# Side-chain recognition between a nanobody and FliS

The starting design was a nanobody set against a largely helical surface of FliS, a flagellar secretion chaperone from Nitrospinota.

Target sequence: MVPNNYYNEYRRNQISTSSQGKLILMMYDGAIQFAGMAAKALDADDLPKKGKYIQKTHDIINELSCSLDVKKGGEVAVKLENLYQFILNQLILANIKSDRKALDSTIRILVVLREAWETIINKTAHSAGSPASQPGAPAPQSITAKC

Starting nanobody: DVQLVESGGGLVQAGGSLRLSCAASGFTFSRYFMYWGRQAPGKGREWVSGISPRGMITAYASSVKGRFTISRDNAKNTLYLQMNNLKPEDTALYYCVKFDLIALLLGASASEYEYWGQGTQVTVSS

Co-folded model of the target and the binder:
């Protein structure tokens, strides 16, 4: 039996984060989980649950899309917005046509996006504490050799 | 100019409640992730709770889960933190923080993807 919504939301909300970037990862984790629950409901022919979890997935993707400003983000933001729009269309197909493959495609794309975001967030955290700003780098040896 | 003005702090006895507010201006509030941070005496800054642009997703540090509730009113450009069952270890300067997802996506440093308010003091006596 799939864990109920209360347990999943409680566990997700209990994830301790030391940075704001982990909220982004939690949104992707939630979307992946809801899409998986929709797929499970579709396999069980539970159409009300399928529709419920497709809507929850859709709402998360809309939240992420809402925060994009293509004017600020340039080509990368445009590509990401296009991916979100593709996912939203796949969720419509999954709901209207009961298209299981559309849910699988959605999950696969979301996993890739989550991994990419995790990499960006981890790199930004390490850059904030940059080792190059630390004392203790050896001073270069003075070379007084002839010119 | 981005402005974040926190209010609602004060002195409260352990077990008590406070509600913090953050009035936001200078940006389209409803398009931004927001969070509350805090800094206890002698400690670094700690993320407390975050919320997505439309409030659909919230997250909490384990130390406050079940006691604190983050919310937002996008019509009033205001972020809230309801704090219940306060403990002495909750004593800190509490900050409202704007989070710029696009700046993070582009690899900016924390000084560019975060904007911190001036804070409101919360003191919990035993």
């Amino acid at each position: 039996m799939v864990p109920n919504n209360y347990y999943n939301e409680y566990r997700r909300n209990q994830i301790s984060t030391s940075s704001q970037g982990k909220l982004i990862l939690m949104m992707y984790d939630g979307a992946i989980q809801f899409a998986g629950m929709a797929a499970k409901a579709l396999d069980a022919d539970d159409l009300p649950k399928k529709g419920k979890y497709i809507q929850k997935t859709h709402d998360i993707i809309n939240e992420l899309s809402c925060s994009l400003d293509v004017k600020k983000g340039g080509e990368v933001a445009v590509k990401l917005e296009n991916l979100y729009q593709f996912i939203l269309n796949q969720l419509i197909l999954a709901n209207i046509k009961s298209d299981r493959k559309a849910l699988d495609s959605t999950i696969r794309i979301l996993v890739v996006l989550r991994e990419a975001w995790e990499t960006i967030i981890n790199k930004t955290a390490h850059s904030a504490g940059s080792p190059a700003s630390q004392p203790g780098a050896p001073a270069p040896q003075s070379i007084t050799a002839k010119c | 100019d981005v402005q974040l003005v926190e209010s609602g702090g004060g002195l409260v006895q352990a077990g008590g409640s406070l509600r913090l507010s953050c009035a936001a201006s200078g940006f389209t509030f409803s398009r931004y992730f927001m969070y509350w941070g805090r800094q206890a005496p002698g400690k670094g800054r700690e993320w407390v709770s975050g919320i997505s642009p439309r409030g659909m997703i919230t997250a909490y540090a384990s130390s406050v889960k079940g006691r604190f509730t983050i919310s937002r009113d996008n019509a009033k450009n205001t972020l809230y933190l309801q704090m219940n069952n306060l403990k002495p270890e909750d004593t800190a300067l509490y900050y409202c923080v704007k989070f710029d997802l696009i700046a993070l996506l582009l690899g900016a440093s924390a000084s560019e993807y975060e904007y911190w308010g001036q804070g409101t003091q919360v003191t919990v006596s035993s």

The structures and binding effects described here were predicted by computation, and none was observed experimentally. Residues are numbered sequentially along each chain, without an antibody numbering scheme.

The binder's CDR1 laid F33 across target L23, I24, M27 and S67, and Y35 against target Q20. CDR2 gathered around target E63, which formed a salt bridge with binder R54. In CDR3, L101, L104 and L105 met target W117, while D100 paired with target K72.

## 1. R31K and F33I

This mutant was a poorer predicted binder than the start and was set aside. In CDR1, lysine lost the arginine's hydrogen bond to the target L68 backbone. Isoleucine reached only target L23, suggesting that it was too small to cover the patch spanned by phenylalanine.

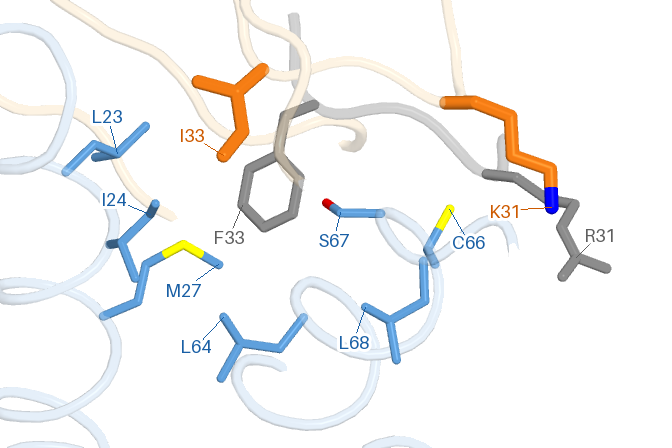
F33I and R31K near target L23, M27 and L68, with old side chains gray, new ones orange and target residues blue. In every panel, a dashed line is a polar contact in that particular model; some don't hold up in repeat predictions, and the text doesn't count them.

## 2. R54K and L104I

These substitutions were predicted to be harmful. The mutant could not be placed reliably, so the fate of the contacts with target E63 and W117 was unknown. Keeping the charge and hydrophobic character had not been enough, and the starting design stood.

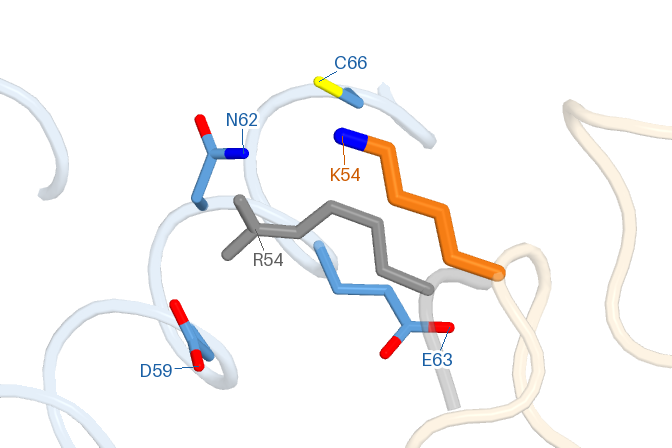
R54K beside target D59, N62, E63 and C66.

## 3. R31Y and I102T

This pair brought a large predicted gain and became the best design so far. Tyrosine only grazed the target, but the CDR3 threonine hydrogen-bonded to the backbone of target D69 while staying against K72. A small polar side chain plausibly suited this loop's available backbone. The binder also resettled, bringing its L105 onto target A77.

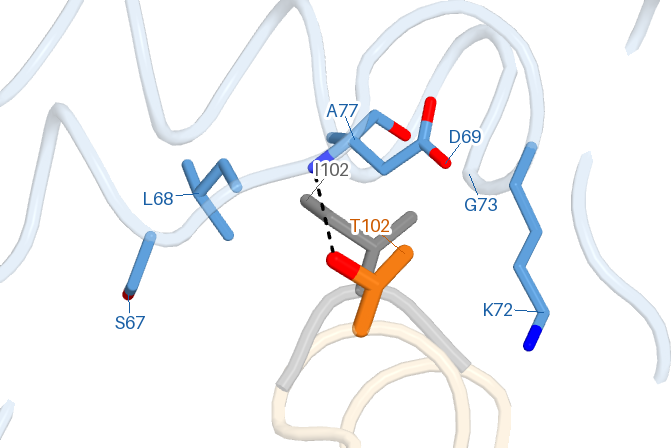
I102T among target L68, D69 and K72.

## 4. R54N and I57F

The pair was predicted to be neutral and was not adopted. Asparagine kept the binder's backbone hydrogen bond to target E63, an interaction that needs no particular side chain. Phenylalanine added target I60 to the existing M27 contact without evident benefit.

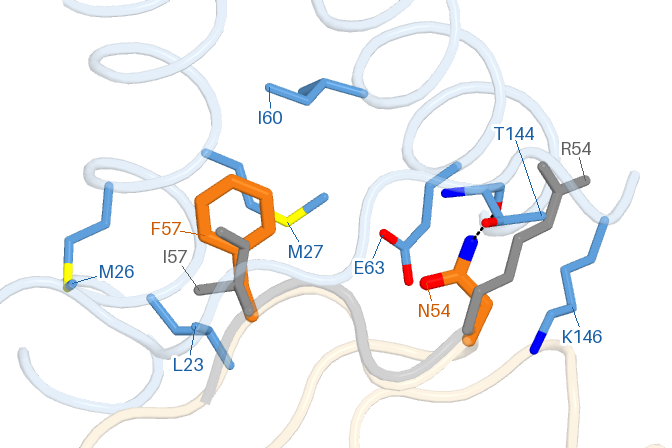
I57F and R54N near target M27, I60 and E63.

## 5. Y35E and D100G

Predicted binding was much weaker, and no dependable complex emerged. The substitutions removed the ring resting on target Q20 and the carboxylate paired with target K72. Either loss could have mattered, as could glycine's added flexibility in CDR3.

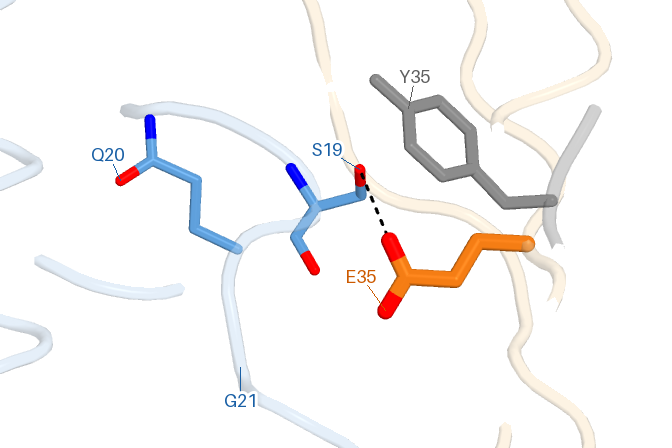
Y35E beside target S19, Q20 and G21.

## 6. G50L and L105R

This mutant was predicted to be strongly deleterious, and its placement was uncertain. Binder L105 had sat among target V76, A77, L80 and W117, a nonpolar setting probably ill suited to a charge. Leucine at position 50 may also have crowded the space near target Q20 and L23.

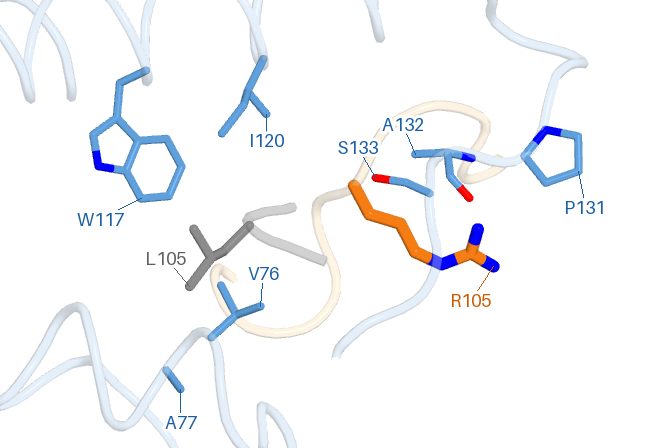
L105R near target V76, A77 and W117, with the mutant overlaid on the earlier design's pose.

## 7. Y32R and L104A

The result was a predicted loss. Arginine merely brushed target C66 and S67, where tyrosine had made no steady contact. Alanine gave up most of leucine's contact with target W117, I120 and T124, suggesting that this surface needed a longer side chain.

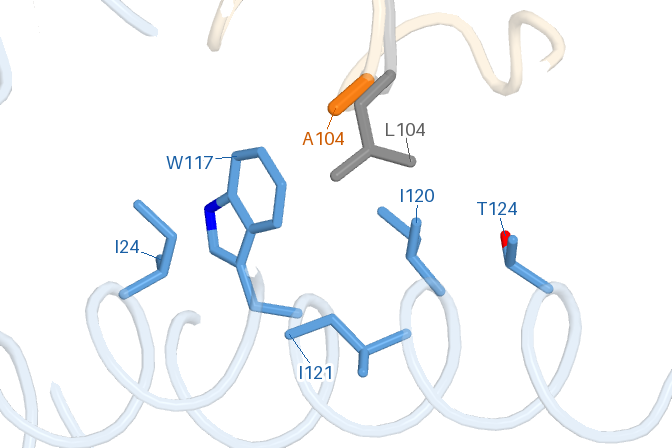
L104A facing target W117, I120 and T124.

## 8. F33Q and L106Q

The mutant was a far poorer predicted binder. Q33 retained only target L23 from the patch that phenylalanine had covered, much as isoleucine had. New hydrogen bonds from binder Q106 and Y35 to the target backbone at K72 and Q20, respectively, apparently could not compensate.

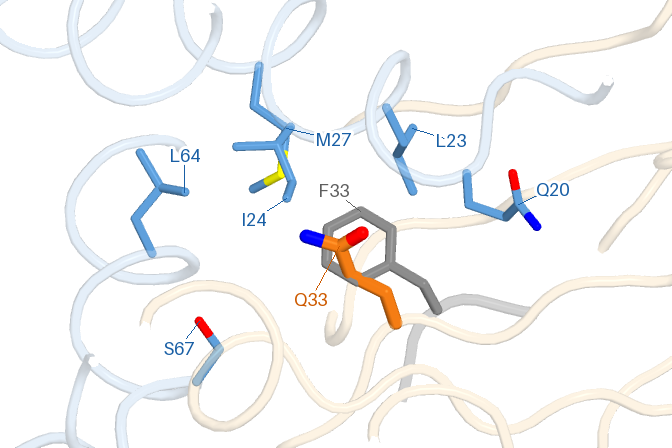
F33Q facing target L23, I24, M27 and S67.

## 9. F99N and T102R

These CDR3 substitutions were predicted to be very harmful, leaving no trustworthy arrangement to inspect. They removed the ring against target Q20 and I24 and the threonine bonded to target D69. Arginine might also have been repelled by nearby target K72.

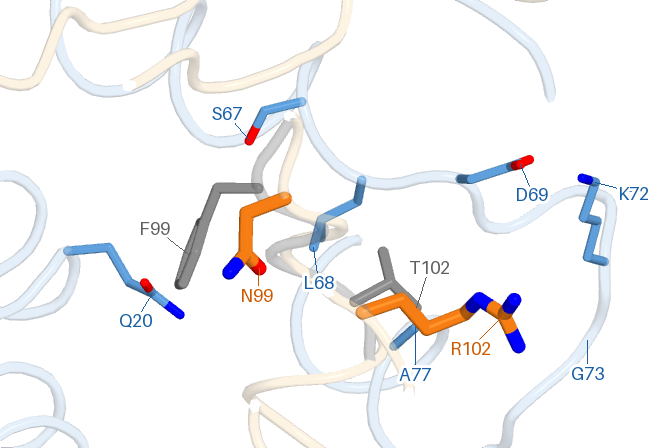
T102R and F99N near target Q20, D69 and K72.

## 10. T102R and Y113F

Predicted binding fell sharply. Arginine hydrogen-bonded to the backbone of target G73 instead of D69, and the repositioned binder lost the salt bridge from its D100 to target K72. F113 made firmer contact with target T124 than tyrosine had. Arginine, shared with the previous mutant, seemed the likelier cause.

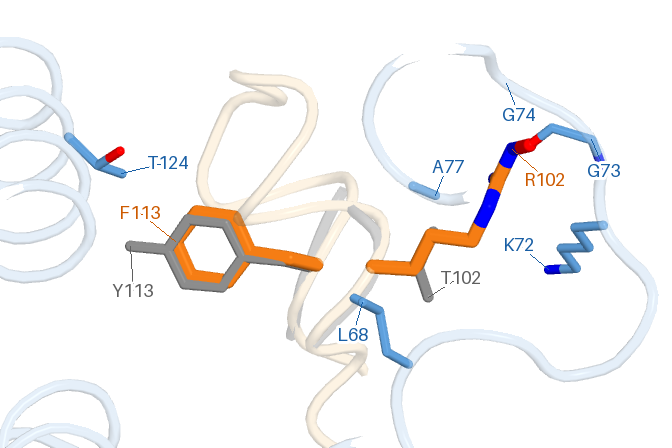
T102R and Y113F near target K72, G73 and T124, with the old binder overlaid on the new pose.

## 11. R54S and T102L

This pair produced a large predicted loss. Serine kept the backbone bond to target E63 and added another hydrogen bond to it. Leucine touched more of the target, including G73 and A77, but lacked a hydroxyl for the D69 backbone. Broader contact seemed a poor replacement for that bond.

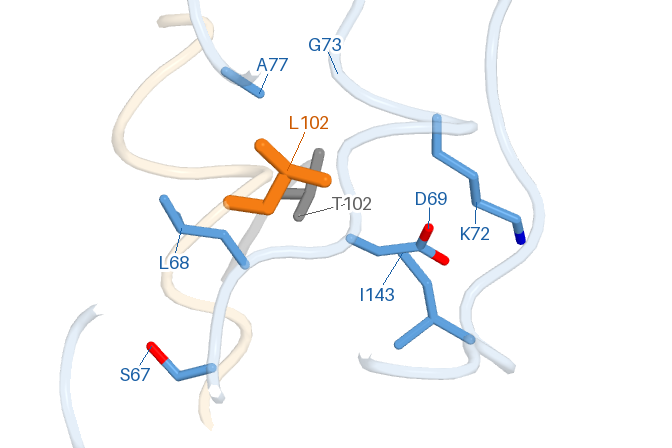
T102L among target D69, K72, G73 and A77.

## 12. D100N and T102S

Although chemically conservative, this mutant was a much poorer predicted binder. Serine preserved the hydrogen bond to target D69 but, lacking threonine's methyl group, no longer lay against target K72. Uncharged asparagine lost the salt bridge to that same lysine, so both substitutions loosened the hold on it.

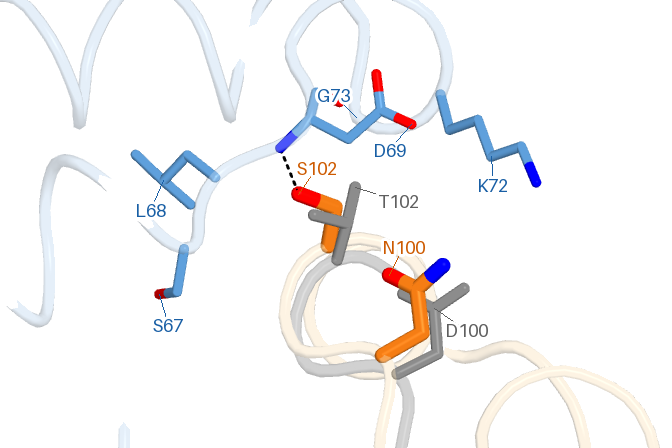
T102S and D100N near target D69 and K72.

## 13. Y31R and R54Q

This combination was predicted to be beneficial and became the best design so far. The restored arginine hydrogen-bonded to the backbone of target C66 and L68, while glutamine maintained the contacts with target E63. Since tyrosine proved dispensable, the earlier gain probably owed more to binder T102.

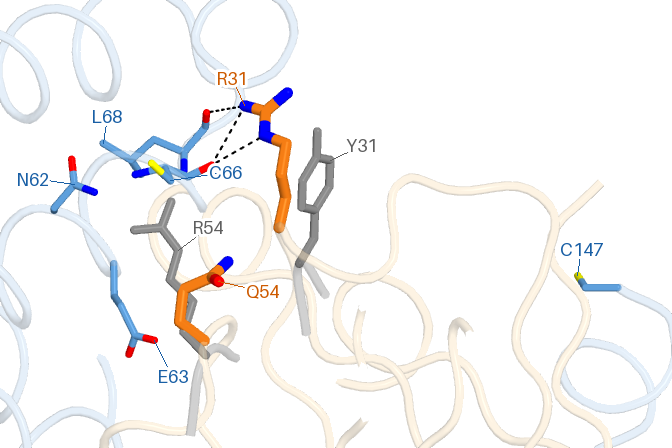
R54Q and Y31R near target E63, C66 and L68.

## 14. L104Y and L106V

Predicted binding was stronger, making this mutant the best design so far. Tyrosine kept target W117 and T124 and traded I120 for I24 and I121, its ring plausibly bridging the helices. Valine met target G73 as leucine had. In the adjusted complex, binder E114 gained a hydrogen bond to target Q20, while binder W47 and R31 lost theirs to target Q20 and L68.

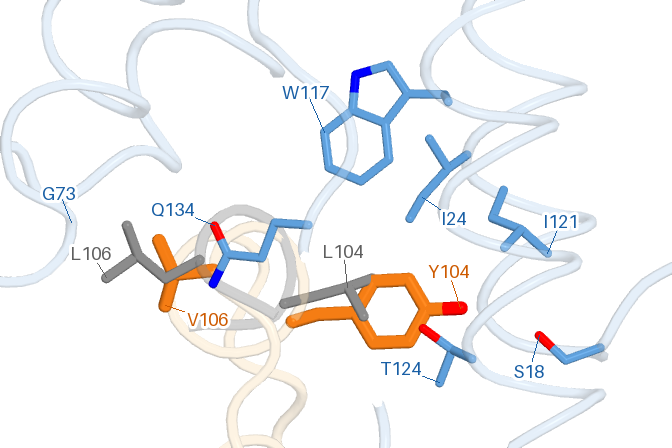
L104Y and L106V near target I24, G73, W117 and I121.

## 15. Y35N and I51F

These substitutions were predicted to be deleterious. Asparagine, probably too short, lost tyrosine's hydrogen bond and close contact with target Q20, and binder E114 also released that residue. Position 51 remained marginal to target L23 with either side chain.

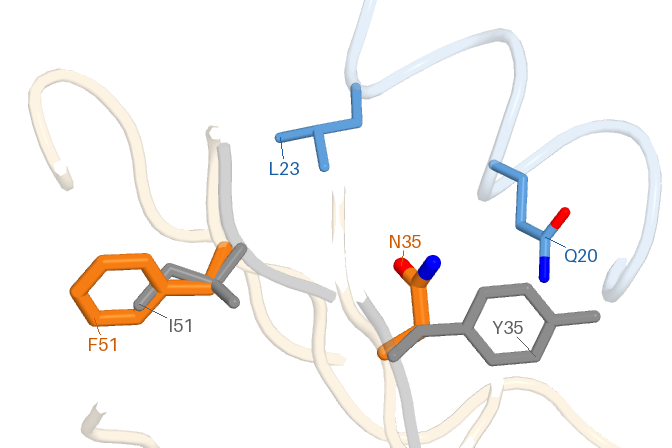
Y35N and I51F near target Q20 and L23.

## 16. R31N and I57V

The mutant was predicted to be harmless but offered no advantage and was not kept. Valine reached the same target L23, M26 and M27 as isoleucine. Binder R31 had by then been only lightly engaged, so asparagine apparently had little to lose.

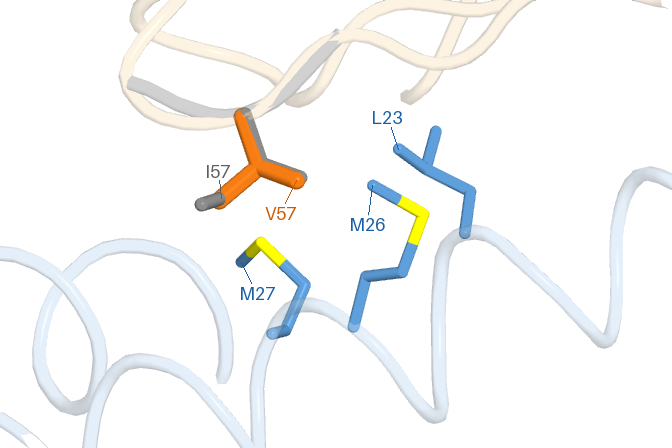
I57V against target L23, M26 and M27.

## 17. Q54H and T102N

This pair was predicted to be strongly harmful. Histidine retained the contacts with target E63, and asparagine hydrogen-bonded to the backbone of both target S67 and D69, so the local contacts did not explain the loss. Elsewhere, binder P53, Y104 and L105 slipped from target E63, I24 and V76, respectively, which may have contributed.

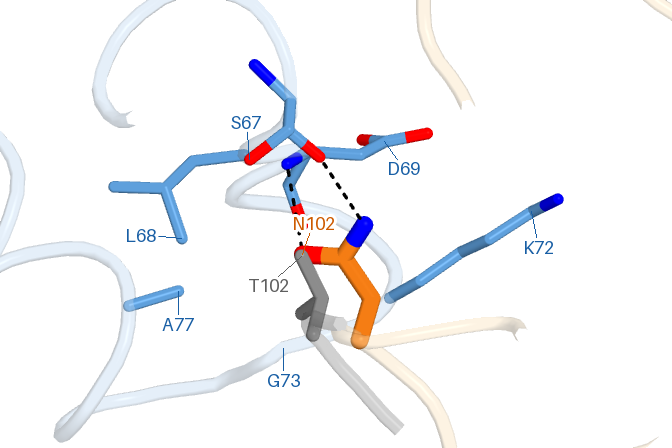
T102N near target S67, D69 and K72.

## What the target favors

Mutant 14 was the best design overall and a far better predicted binder than the start, with a confidently modelled interface. It carried R54Q, I102T, L104Y and L106V.

Final nanobody: DVQLVESGGGLVQAGGSLRLSCAASGFTFSRYFMYWGRQAPGKGREWVSGISPQGMITAYASSVKGRFTISRDNAKNTLYLQMNNLKPEDTALYYCVKFDLTAYLVGASASEYEYWGQGTQVTVSS

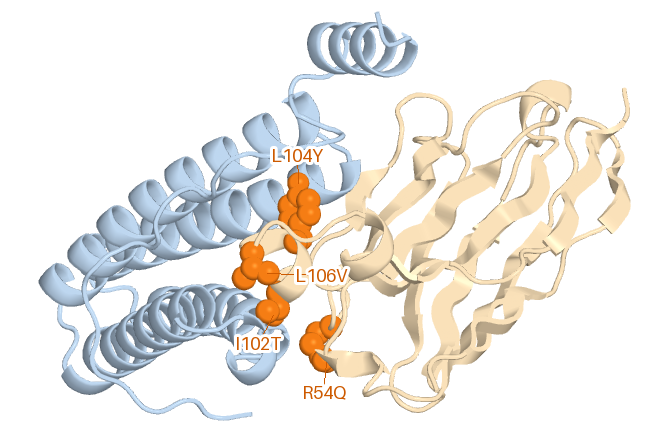
The final complex, with FliS pale blue, the nanobody pale orange and side chains differing from the start as orange spheres.

Because substitutions came in pairs, individual preferences remain inferences. The predictions favor aromatic binder residues on the helical face: F33 over target L23 and M27, Y35 against target Q20, and F99 against target Q20 and I24. Around target W117, they favor L101, a large ring such as Y104, and nonpolar L105.

At the target loop, they favor an acidic binder residue at 100 for target K72, and threonine at 102 to bond with the D69 backbone while touching K72. CDR2 engages target E63 through S52 and its own backbone, with no apparent need for a positive charge at 54. Binder position 57 accepts several hydrophobic side chains, and 31 appears tolerant.

The predictions argue against shrinking the aromatic residues, putting charge into the nonpolar patch, neutralizing D100 or replacing T102, even with residues that offer additional contacts.